# Mutating an antibody Fv against a Bacillaceae DUF3813 domain-containing protein

Target sequence: MGNRLFQQARNAVEQAEMQVQSATTPEQLALAQEEILKAKNNLSSAFAQSTTAEKRQLAELQNNIENLEQTLPEEMS

Starting heavy-chain and light-chain variable domains: VH: QVQLQESGPGLVKPSETLSLTCAVSGYSISSGYDWGWIRQPPGKGLEWIGSITSSGRTYYNPSLKSRVTISVDTSKNQFSLKLSSVTAADTAVYYCAGSSEDDLMFDNWGQGTLVTVSS VL: QSVLTQPPSVSAAPGQKVTISCSGSSSKYGGLDVSWYQQLPGTAPKKLIYDNDKRPSGIPDRFSGSKSGTSATLGITGLQTGDEADYYCGTADIRLRIVFGGGTKLEIK

Here is the predicted structure of the unmutated complex.
Amino acid sequence: MGNRLFQQARNAVEQAEMQVQSATTPEQLALAQEEILKAKNNLSSAFAQSTTAEKRQLAELQNNIENLEQTLPEEMS
Amino acid sequence: QVQLQESGPGLVKPSETLSLTCAVSGYSISSGYDWGWIRQPPGKGLEWIGSITSSGRTYYNPSLKSRVTISVDTSKNQFSLKLSSVTAADTAVYYCAGSSEDDLMFDNWGQGTLVTVSS
Amino acid sequence: QSVLTQPPSVSAAPGQKVTISCSGSSSKYGGLDVSWYQQLPGTAPKKLIYDNDKRPSGIPDRFSGSKSGTSATLGITGLQTGDEADYYCGTADIRLRIVFGGGTKLEIK
Repeated sequence: MGNRLFQQARNAVEQAEMQVQSATTPEQLALAQEEILKAKNNLSSAFAQSTTAEKRQLAELQNNIENLEQTLPEEMS
Repeated sequence: QVQLQESGPGLVKPSETLSLTCAVSGYSISSGYDWGWIRQPPGKGLEWIGSITSSGRTYYNPSLKSRVTISVDTSKNQFSLKLSSVTAADTAVYYCAGSSEDDLMFDNWGQGTLVTVSS
Repeated sequence: QSVLTQPPSVSAAPGQKVTISCSGSSSKYGGLDVSWYQQLPGTAPKKLIYDNDKRPSGIPDRFSGSKSGTSATLGITGLQTGDEADYYCGTADIRLRIVFGGGTKLEIK
């Protein structure tokens, strides 16, 4: 059982993954990018408060979110 | 008590591959520790090259990433560094090191080995 | 491109106290735990402090660490001539990338 910030970060990553998987419209893609940014912020906050073992798990999630981000188009509008 | 010892050629020609091995004693290389390579050019500071976790996942310094491979040989209780396409800028003392499960930063270091890149 | 900045050198007399600073170049450094290393001439680095303020077994309590925001400090009291060395701060980010400061040379006069 991890700490509260750790669980929030896991949940935020899961939400970003779901949003990216379902996004097909420009609005949905923009929302998916917002969920990715939210997940990155939650990961950063959790990392500061986490044990070494938890930090390694957060690093895995960070890698996952960065890979997920690379699947999105770079369109500016 | 965990002990680390670097080995490999002290002289490497430009454009060739620098190859070093770290022998680990007093601890099984597959048990929990992360292992890494750090270098220090003469008279300069420490530069992390990369790490490999007990599960085999690698992390590399972005400035070196395209030229670096770190691997483990569990049967010999060793891990290794290969740095391709070397230049004089890669001349440095090379350290291997390990960090316990309780720390992200290295706590056990080898004595270091100087590698000179010269024709 | 996170850079840890340390003064290039500090000096003090035997028996006195020094502090060595380590400052991160961006706000994301403020959430990272800092370690300190001593490197005696011709030797490998030795960890003095981890998790900002903790000492490994065998490190005397005249070595101390602290952190506030993006800045960390190593304190050394009761200076001895054997403390003359280079001192490095270091940290690991969420991508498990390790970064060291540029190092501080401590001279004992």

The site is a helical surface of the target running from Leu43 to Glu66, and numbering is sequential along each chain shown. Every structure here, like every gain, loss or tie, is a computed estimate and not a measurement.

In the starting design, heavy-chain Asp34 and Arg57 form salt bridges with target Arg56 and Glu60, while light-chain Asp33 and Arg95 pair with target Lys55 and Glu66. Heavy-chain Leu104 and light-chain Leu32, Ile94 and Leu96 supply nonpolar packing, and CDR-H3 adds backbone hydrogen bonds. The starting design is the initial running best.

## Heavy-chain p.Ser31Gly

The CDR-H1 mutation p.Ser31Gly ranks about level with the running best. Neither serine nor glycine keeps a steady contact with the target, so removing the side chain appears to cost little. The mutation is not kept.

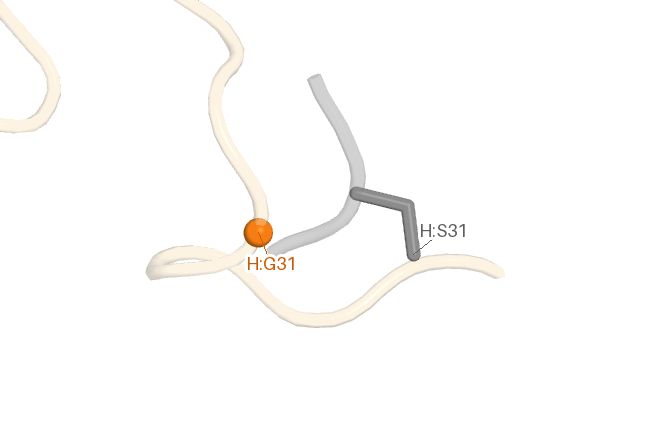
Heavy-chain p.Ser31Gly has no target residue near enough to draw; in the close-ups, old side chains are gray, new ones orange and target residues blue. Throughout, dashed lines are the polar contacts of just the one model drawn; the discussion ignores those that don't recur across predictions.

## Heavy-chain p.Ser100Phe

With p.Ser100Phe in CDR-H3, the design underperforms in silico. The serine only grazes target Arg56, and the phenylalanine finds no lasting partner. Heavy-chain Tyr33 now packs against Arg56, but heavy-chain Glu101 loses its backbone hydrogen bond to that residue, and light-chain Ile94 loses contact with target Leu58. The bulky ring may disturb the loop, and it is dropped.

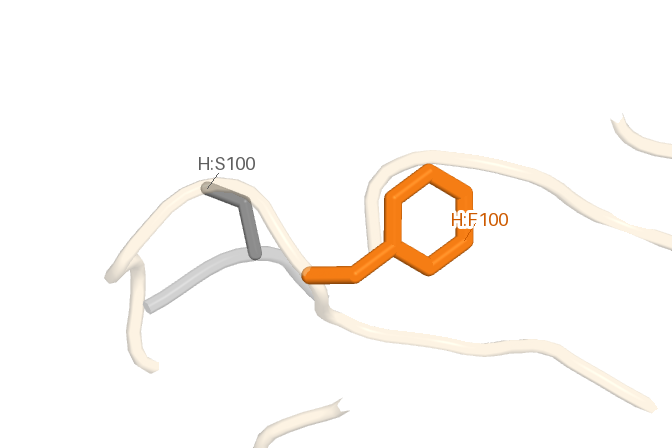
Heavy-chain p.Ser100Phe is shown, with no target residue in drawing range.

## Heavy-chain p.Asp102Ser

Introducing p.Asp102Ser in CDR-H3 leaves the ranking essentially unchanged. Both residues hydrogen-bond to target Thr52 through the backbone, which probably explains why the carboxylate is dispensable. Heavy-chain Glu101 again loses its bond to target Arg56, this time without evident penalty. The running best stays.

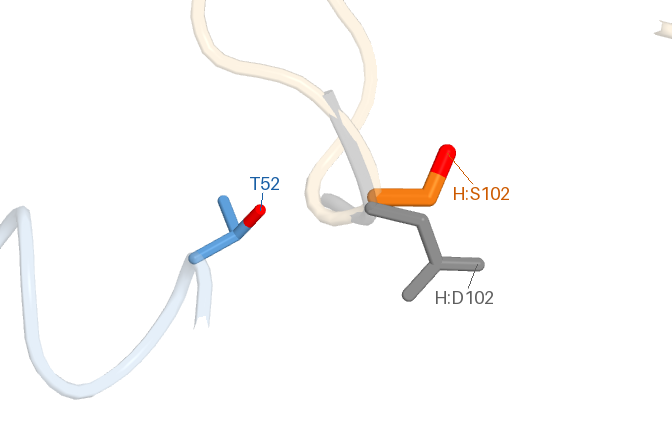
Heavy-chain p.Asp102Ser is shown beside target Thr52.

## Light-chain p.Leu96Phe

The p.Leu96Phe design, altered in CDR-L3, is far inferior by the score. The leucine rests on target Ala59, whereas the phenylalanine variant cannot be placed on the target with confidence. An alanine lets a partner come close to its helix, and a rigid ring may not fit the space that leucine fills. Leucine stays.

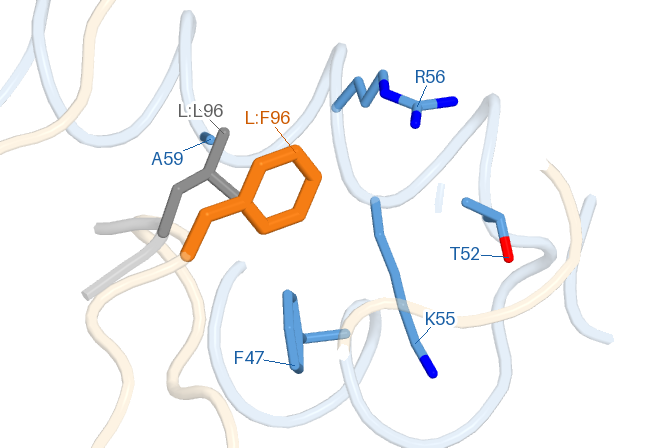
Light-chain p.Leu96Phe is shown with target Phe47, Thr52, Lys55, Arg56 and Ala59.

## Heavy-chain p.Glu101Ser + p.Leu104Phe + light-chain p.Asp33Trp

Together, these mutations rank far lower than the running best and are discarded. Beforehand, heavy-chain Glu101 makes a backbone hydrogen bond to target Arg56, heavy-chain Leu104 lies against target Thr52, Lys55 and Arg56, and light-chain Asp33 pairs with Lys55. The variant has no reliable pose. Crowding by the aromatic rings and loss of the salt bridge are plausible causes, but they cannot be separated.

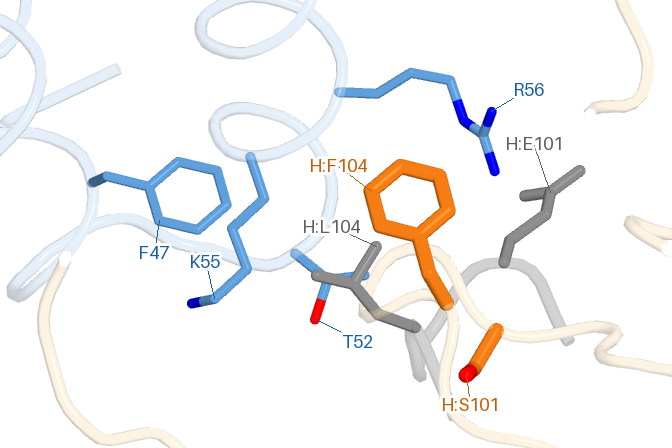
Heavy-chain p.Leu104Phe and p.Glu101Ser are shown with target Phe47, Thr52, Lys55 and Arg56.

## Light-chain p.Tyr29Phe

The CDR-L1 mutation p.Tyr29Phe outperforms the running best in silico and is carried forward. It removes only a hydroxyl, and neither ring is in steady contact with the target. The contacts do not explain the gain, though an effect on the loop's own packing is possible.

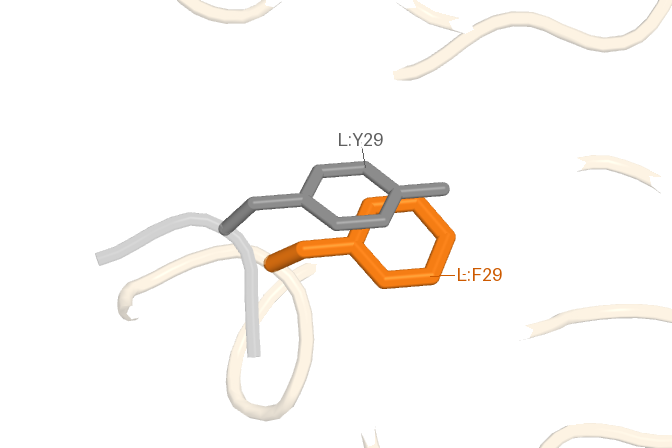
Light-chain p.Tyr29Phe is shown, with no target residue close enough to include.

## Heavy-chain p.Ser100Trp + p.Leu104Glu + light-chain p.Leu96Phe

This combination underperforms heavily in silico and is not kept. In the running best, heavy-chain Ser100 makes a backbone hydrogen bond to target Arg56, heavy-chain Leu104 covers target Thr52, Lys55 and Arg56, and light-chain Leu96 meets target Ala59. No dependable pose emerges for the variant. Since p.Leu96Phe causes a large drop alone, the result says little about the other mutations.

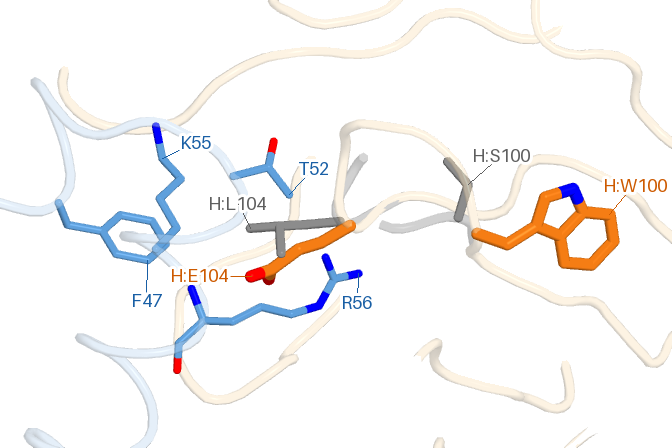
Heavy-chain p.Leu104Glu and p.Ser100Trp are overlaid on the earlier design's pose, with target Phe47, Thr52, Lys55 and Arg56.

## Heavy-chain p.Arg57Asp + p.Asp102Val + p.Asp103Leu

The design carrying these mutations falls far down the ranking, and the running best holds. Heavy-chain Arg57, in CDR-H2, packs against target Glu60 and Asn63 and forms a salt bridge with Glu60. Heavy-chain Asp102 and Asp103 make backbone hydrogen bonds to target Thr52 and Arg56, respectively. The variant's placement is uncertain. An aspartate could repel Glu60, and nonpolar replacements could reshape CDR-H3, but neither effect is isolated.

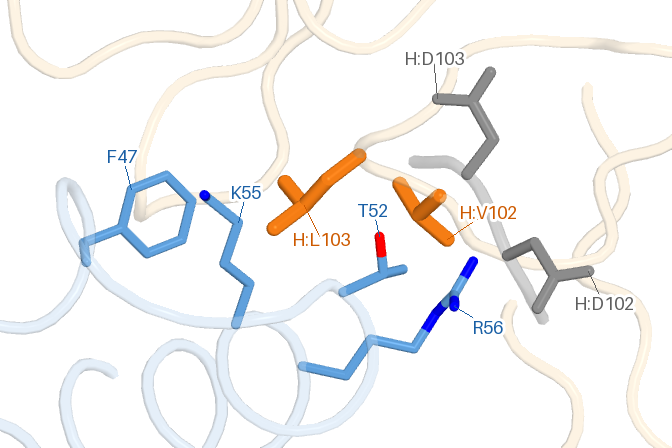
Heavy-chain p.Asp103Leu and p.Asp102Val are superposed on the earlier design's pose, with target Phe47, Thr52, Lys55 and Arg56.

## Heavy-chain p.Leu104Tyr

On its own, p.Leu104Tyr in CDR-H3 is greatly inferior by the score and is set aside. The leucine packs against target Thr52, Lys55 and Arg56, while tyrosine leaves the complex without a trustworthy pose. Lysine and arginine have long hydrocarbon stems that can cradle an aliphatic group. A need for leucine's size and nonpolar character would fit this result, as well as the combinations containing phenylalanine or glutamate here.

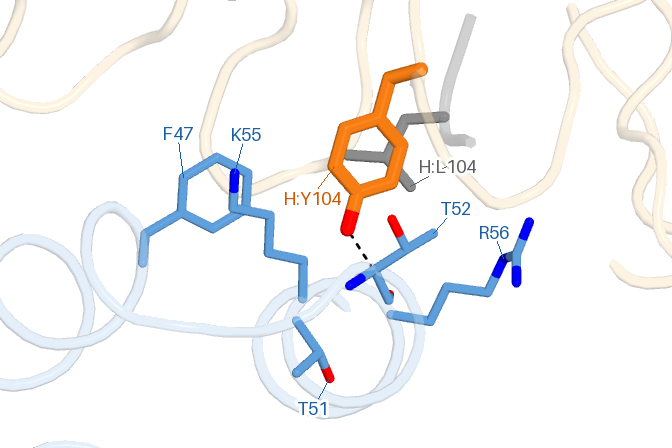
Heavy-chain p.Leu104Tyr is shown with target Phe47, Thr51, Thr52, Lys55 and Arg56.

## Heavy-chain p.Arg57Tyr + p.Leu104Gln + light-chain p.Ile94Leu

This design ranks much lower, so none of its mutations is retained. It replaces the salt-bridge partner of target Glu60, puts a polar amide at heavy-chain position 104, and alters light-chain Ile94, which packs against target Leu43, Phe47, Leu58 and Gln62. No convincing pose results. With charge pairing and packing changed together, the loss cannot be assigned to one position.

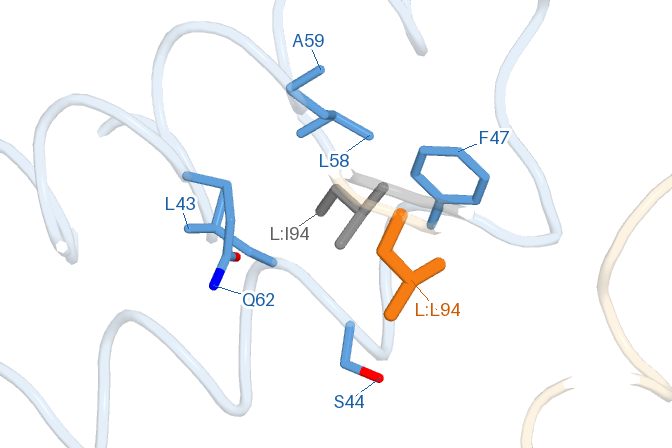
Light-chain p.Ile94Leu is shown with target Leu43, Ser44, Phe47, Leu58, Ala59 and Gln62.

## Light-chain p.Asp33Pro + p.Ile94Leu + p.Leu96Arg

In silico, this set underperforms by a wide margin and is discarded. In CDR-L1, Pro33 packs against target Phe47 and Lys55 but gives up the aspartate's salt bridge to Lys55. In CDR-L3, Leu94 keeps the isoleucine's partners. Light-chain Arg96 still touches target Ala59 and gains a salt bridge to target Glu60, yet it also brings positive charge close to target Arg56. That repulsion and the lost pairing may outweigh the new bridge, though each mutation's share is unknown.

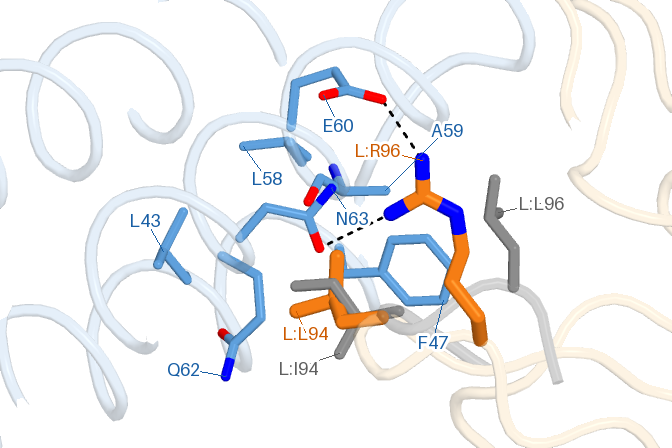
Light-chain p.Ile94Leu and p.Leu96Arg are shown with target Leu43, Phe47, Leu58, Ala59, Glu60, Gln62 and Asn63.

## Light-chain p.Ile94Leu

Taken alone, p.Ile94Leu is inferior by the score, and isoleucine stays. Both isomers contact target Leu43, Phe47, Leu58 and Gln62, so the contacts do not account for the difference. Isoleucine branches nearer the backbone, which may give a closer fit to this largely hydrophobic patch.

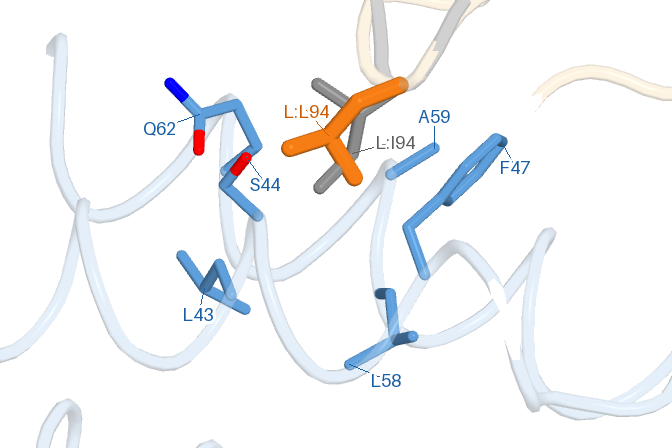
Light-chain p.Ile94Leu is drawn among target Leu43, Ser44, Phe47, Leu58, Ala59 and Gln62.

## Light-chain p.Ile94Arg

The p.Ile94Arg design ranks far below the running best and is not kept. Arginine packs against target Ser44 and Phe47, giving up Leu43, Leu58 and Gln62. Next door, light-chain Arg95 loses its salt bridge to target Glu66, gaining packing with target Gln62 and a hydrogen bond to target Asn63. Light-chain Leu96 gains contact with target Arg56. The patch appears selective for both shape and nonpolar character, tolerating a long charged side chain even less than leucine.

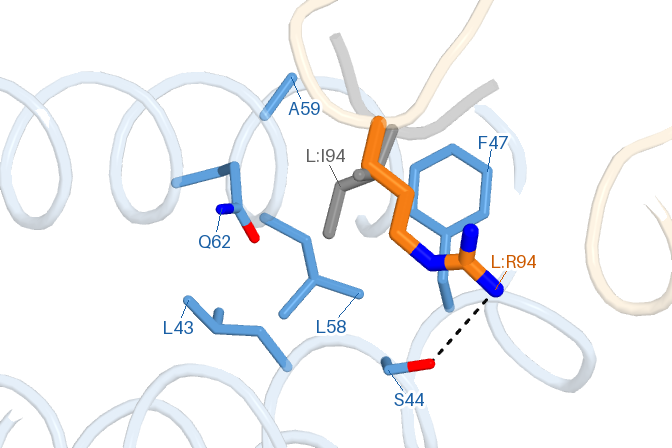
Light-chain p.Ile94Arg is shown with target Leu43, Ser44, Phe47, Leu58, Ala59 and Gln62.

## Heavy-chain p.Tyr59Asn + light-chain p.Lys28Thr + p.Arg95Tyr

By the score, this combination is on a par with the running best, which remains in place. Heavy-chain position 59 loses a marginal contact with target Glu60, and light-chain position 28 loses a hydrogen bond to target Ser44. Light-chain Tyr95 trades the arginine's salt bridge to target Glu66 for hydrogen bonds and packing with both Gln62 and Glu66.

Elsewhere, heavy-chain Ser99 gains a hydrogen bond to target Arg56, and light-chain Leu96 gains packing with target Phe47 and Arg56, while light-chain Ile94 loses target Leu43 and Leu58. These gains and losses may roughly cancel.

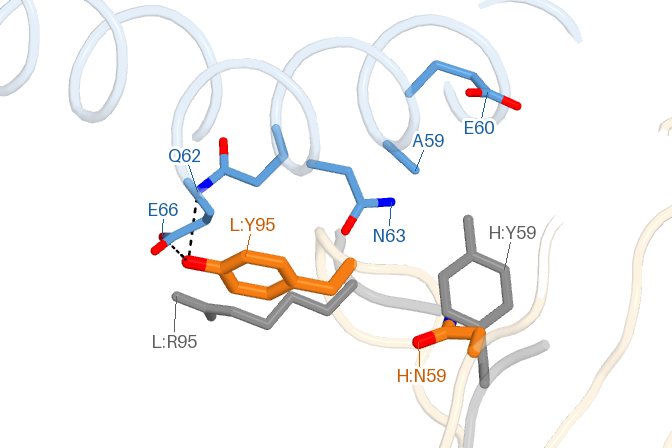
Light-chain p.Arg95Tyr and heavy-chain p.Tyr59Asn are shown with target Ala59, Glu60, Gln62, Asn63 and Glu66.

## Heavy-chain p.Ser31Gly + light-chain p.Gly31Asn + p.Arg97Ile

This design ranks higher, and all its mutations pass into the running best. In CDR-L1, light-chain Gly31 only brushes target Phe47 and Ala48, whereas Asn31 hydrogen-bonds to target Ser44 and packs against Ala48. A short amide suits these small, exposed residues. Heavy-chain position 31 and light-chain position 97 have no steady target contact before or after. The asparagine is a plausible contributor, since p.Ser31Gly was neutral earlier, but its effect cannot be separated from that of its companions.

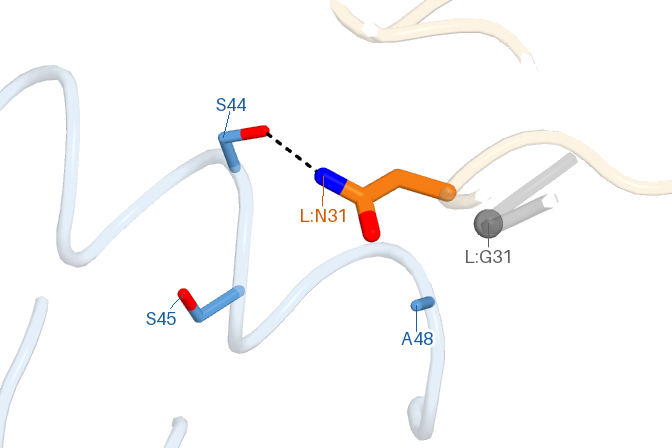
Light-chain p.Gly31Asn is shown with target Ser44, Ser45 and Ala48.

## The overall best design

The overall best carries heavy-chain p.Ser31Gly + light-chain p.Tyr29Phe + p.Gly31Asn + p.Arg97Ile. It ranks far higher than the starting design, and its predicted interface is moderately confident. Whether it really binds is unknown.

Its sequences: VH: QVQLQESGPGLVKPSETLSLTCAVSGYSISGGYDWGWIRQPPGKGLEWIGSITSSGRTYYNPSLKSRVTISVDTSKNQFSLKLSSVTAADTAVYYCAGSSEDDLMFDNWGQGTLVTVSS VL: QSVLTQPPSVSAAPGQKVTISCSGSSSKFGNLDVSWYQQLPGTAPKKLIYDNDKRPSGIPDRFSGSKSGTSATLGITGLQTGDEADYYCGTADIRLIIVFGGGTKLEIK

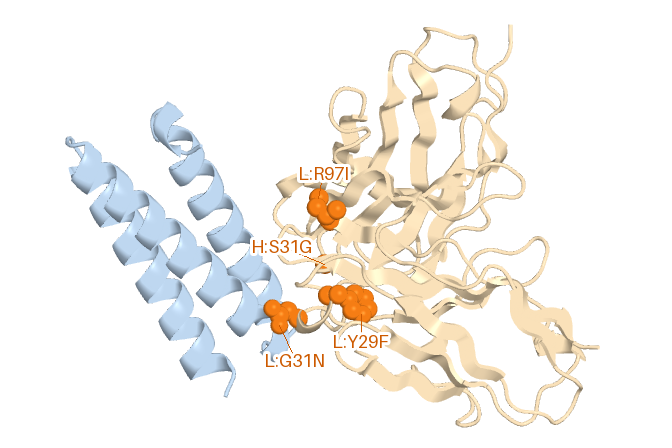
The whole final complex is shown with the target in pale blue, the binder in pale orange and the side chains that differ from the start as orange spheres.

## What this target wants from a binder

The predictions favor a closely fitted aliphatic core. That means isoleucine at light-chain 94 against target Leu43, Phe47, Leu58 and Gln62, leucine at light-chain 96 over target Ala59, and leucine at heavy-chain 104 against target Thr52, Lys55 and Arg56. Light-chain Leu32 also covers target Phe47, though it is never varied.

Around this core, the favored design matches charges: heavy-chain Asp34 with target Arg56, light-chain Asp33 with target Lys55, heavy-chain Arg57 with target Glu60, and light-chain Arg95 with target Glu66. None of these pairs is tested alone, and a hydrogen-bonding tyrosine at light-chain 95 is tolerated in one combination. CDR-H3 holds target Thr52 and Arg56 through backbone hydrogen bonds, with either aspartate or serine serving at heavy-chain 102.

The predicted gains come with changes outside the core: phenylalanine at light-chain 29, and a combination that places light-chain Asn31 beside target Ser44 and Ala48. The predictions disfavor aromatic bulk at heavy-chain 100 and 104 or light-chain 96, and both leucine and arginine at light-chain 94. More tentatively, they argue against putting positive charge next to target Arg56 or removing the partners of target Lys55 and Glu60.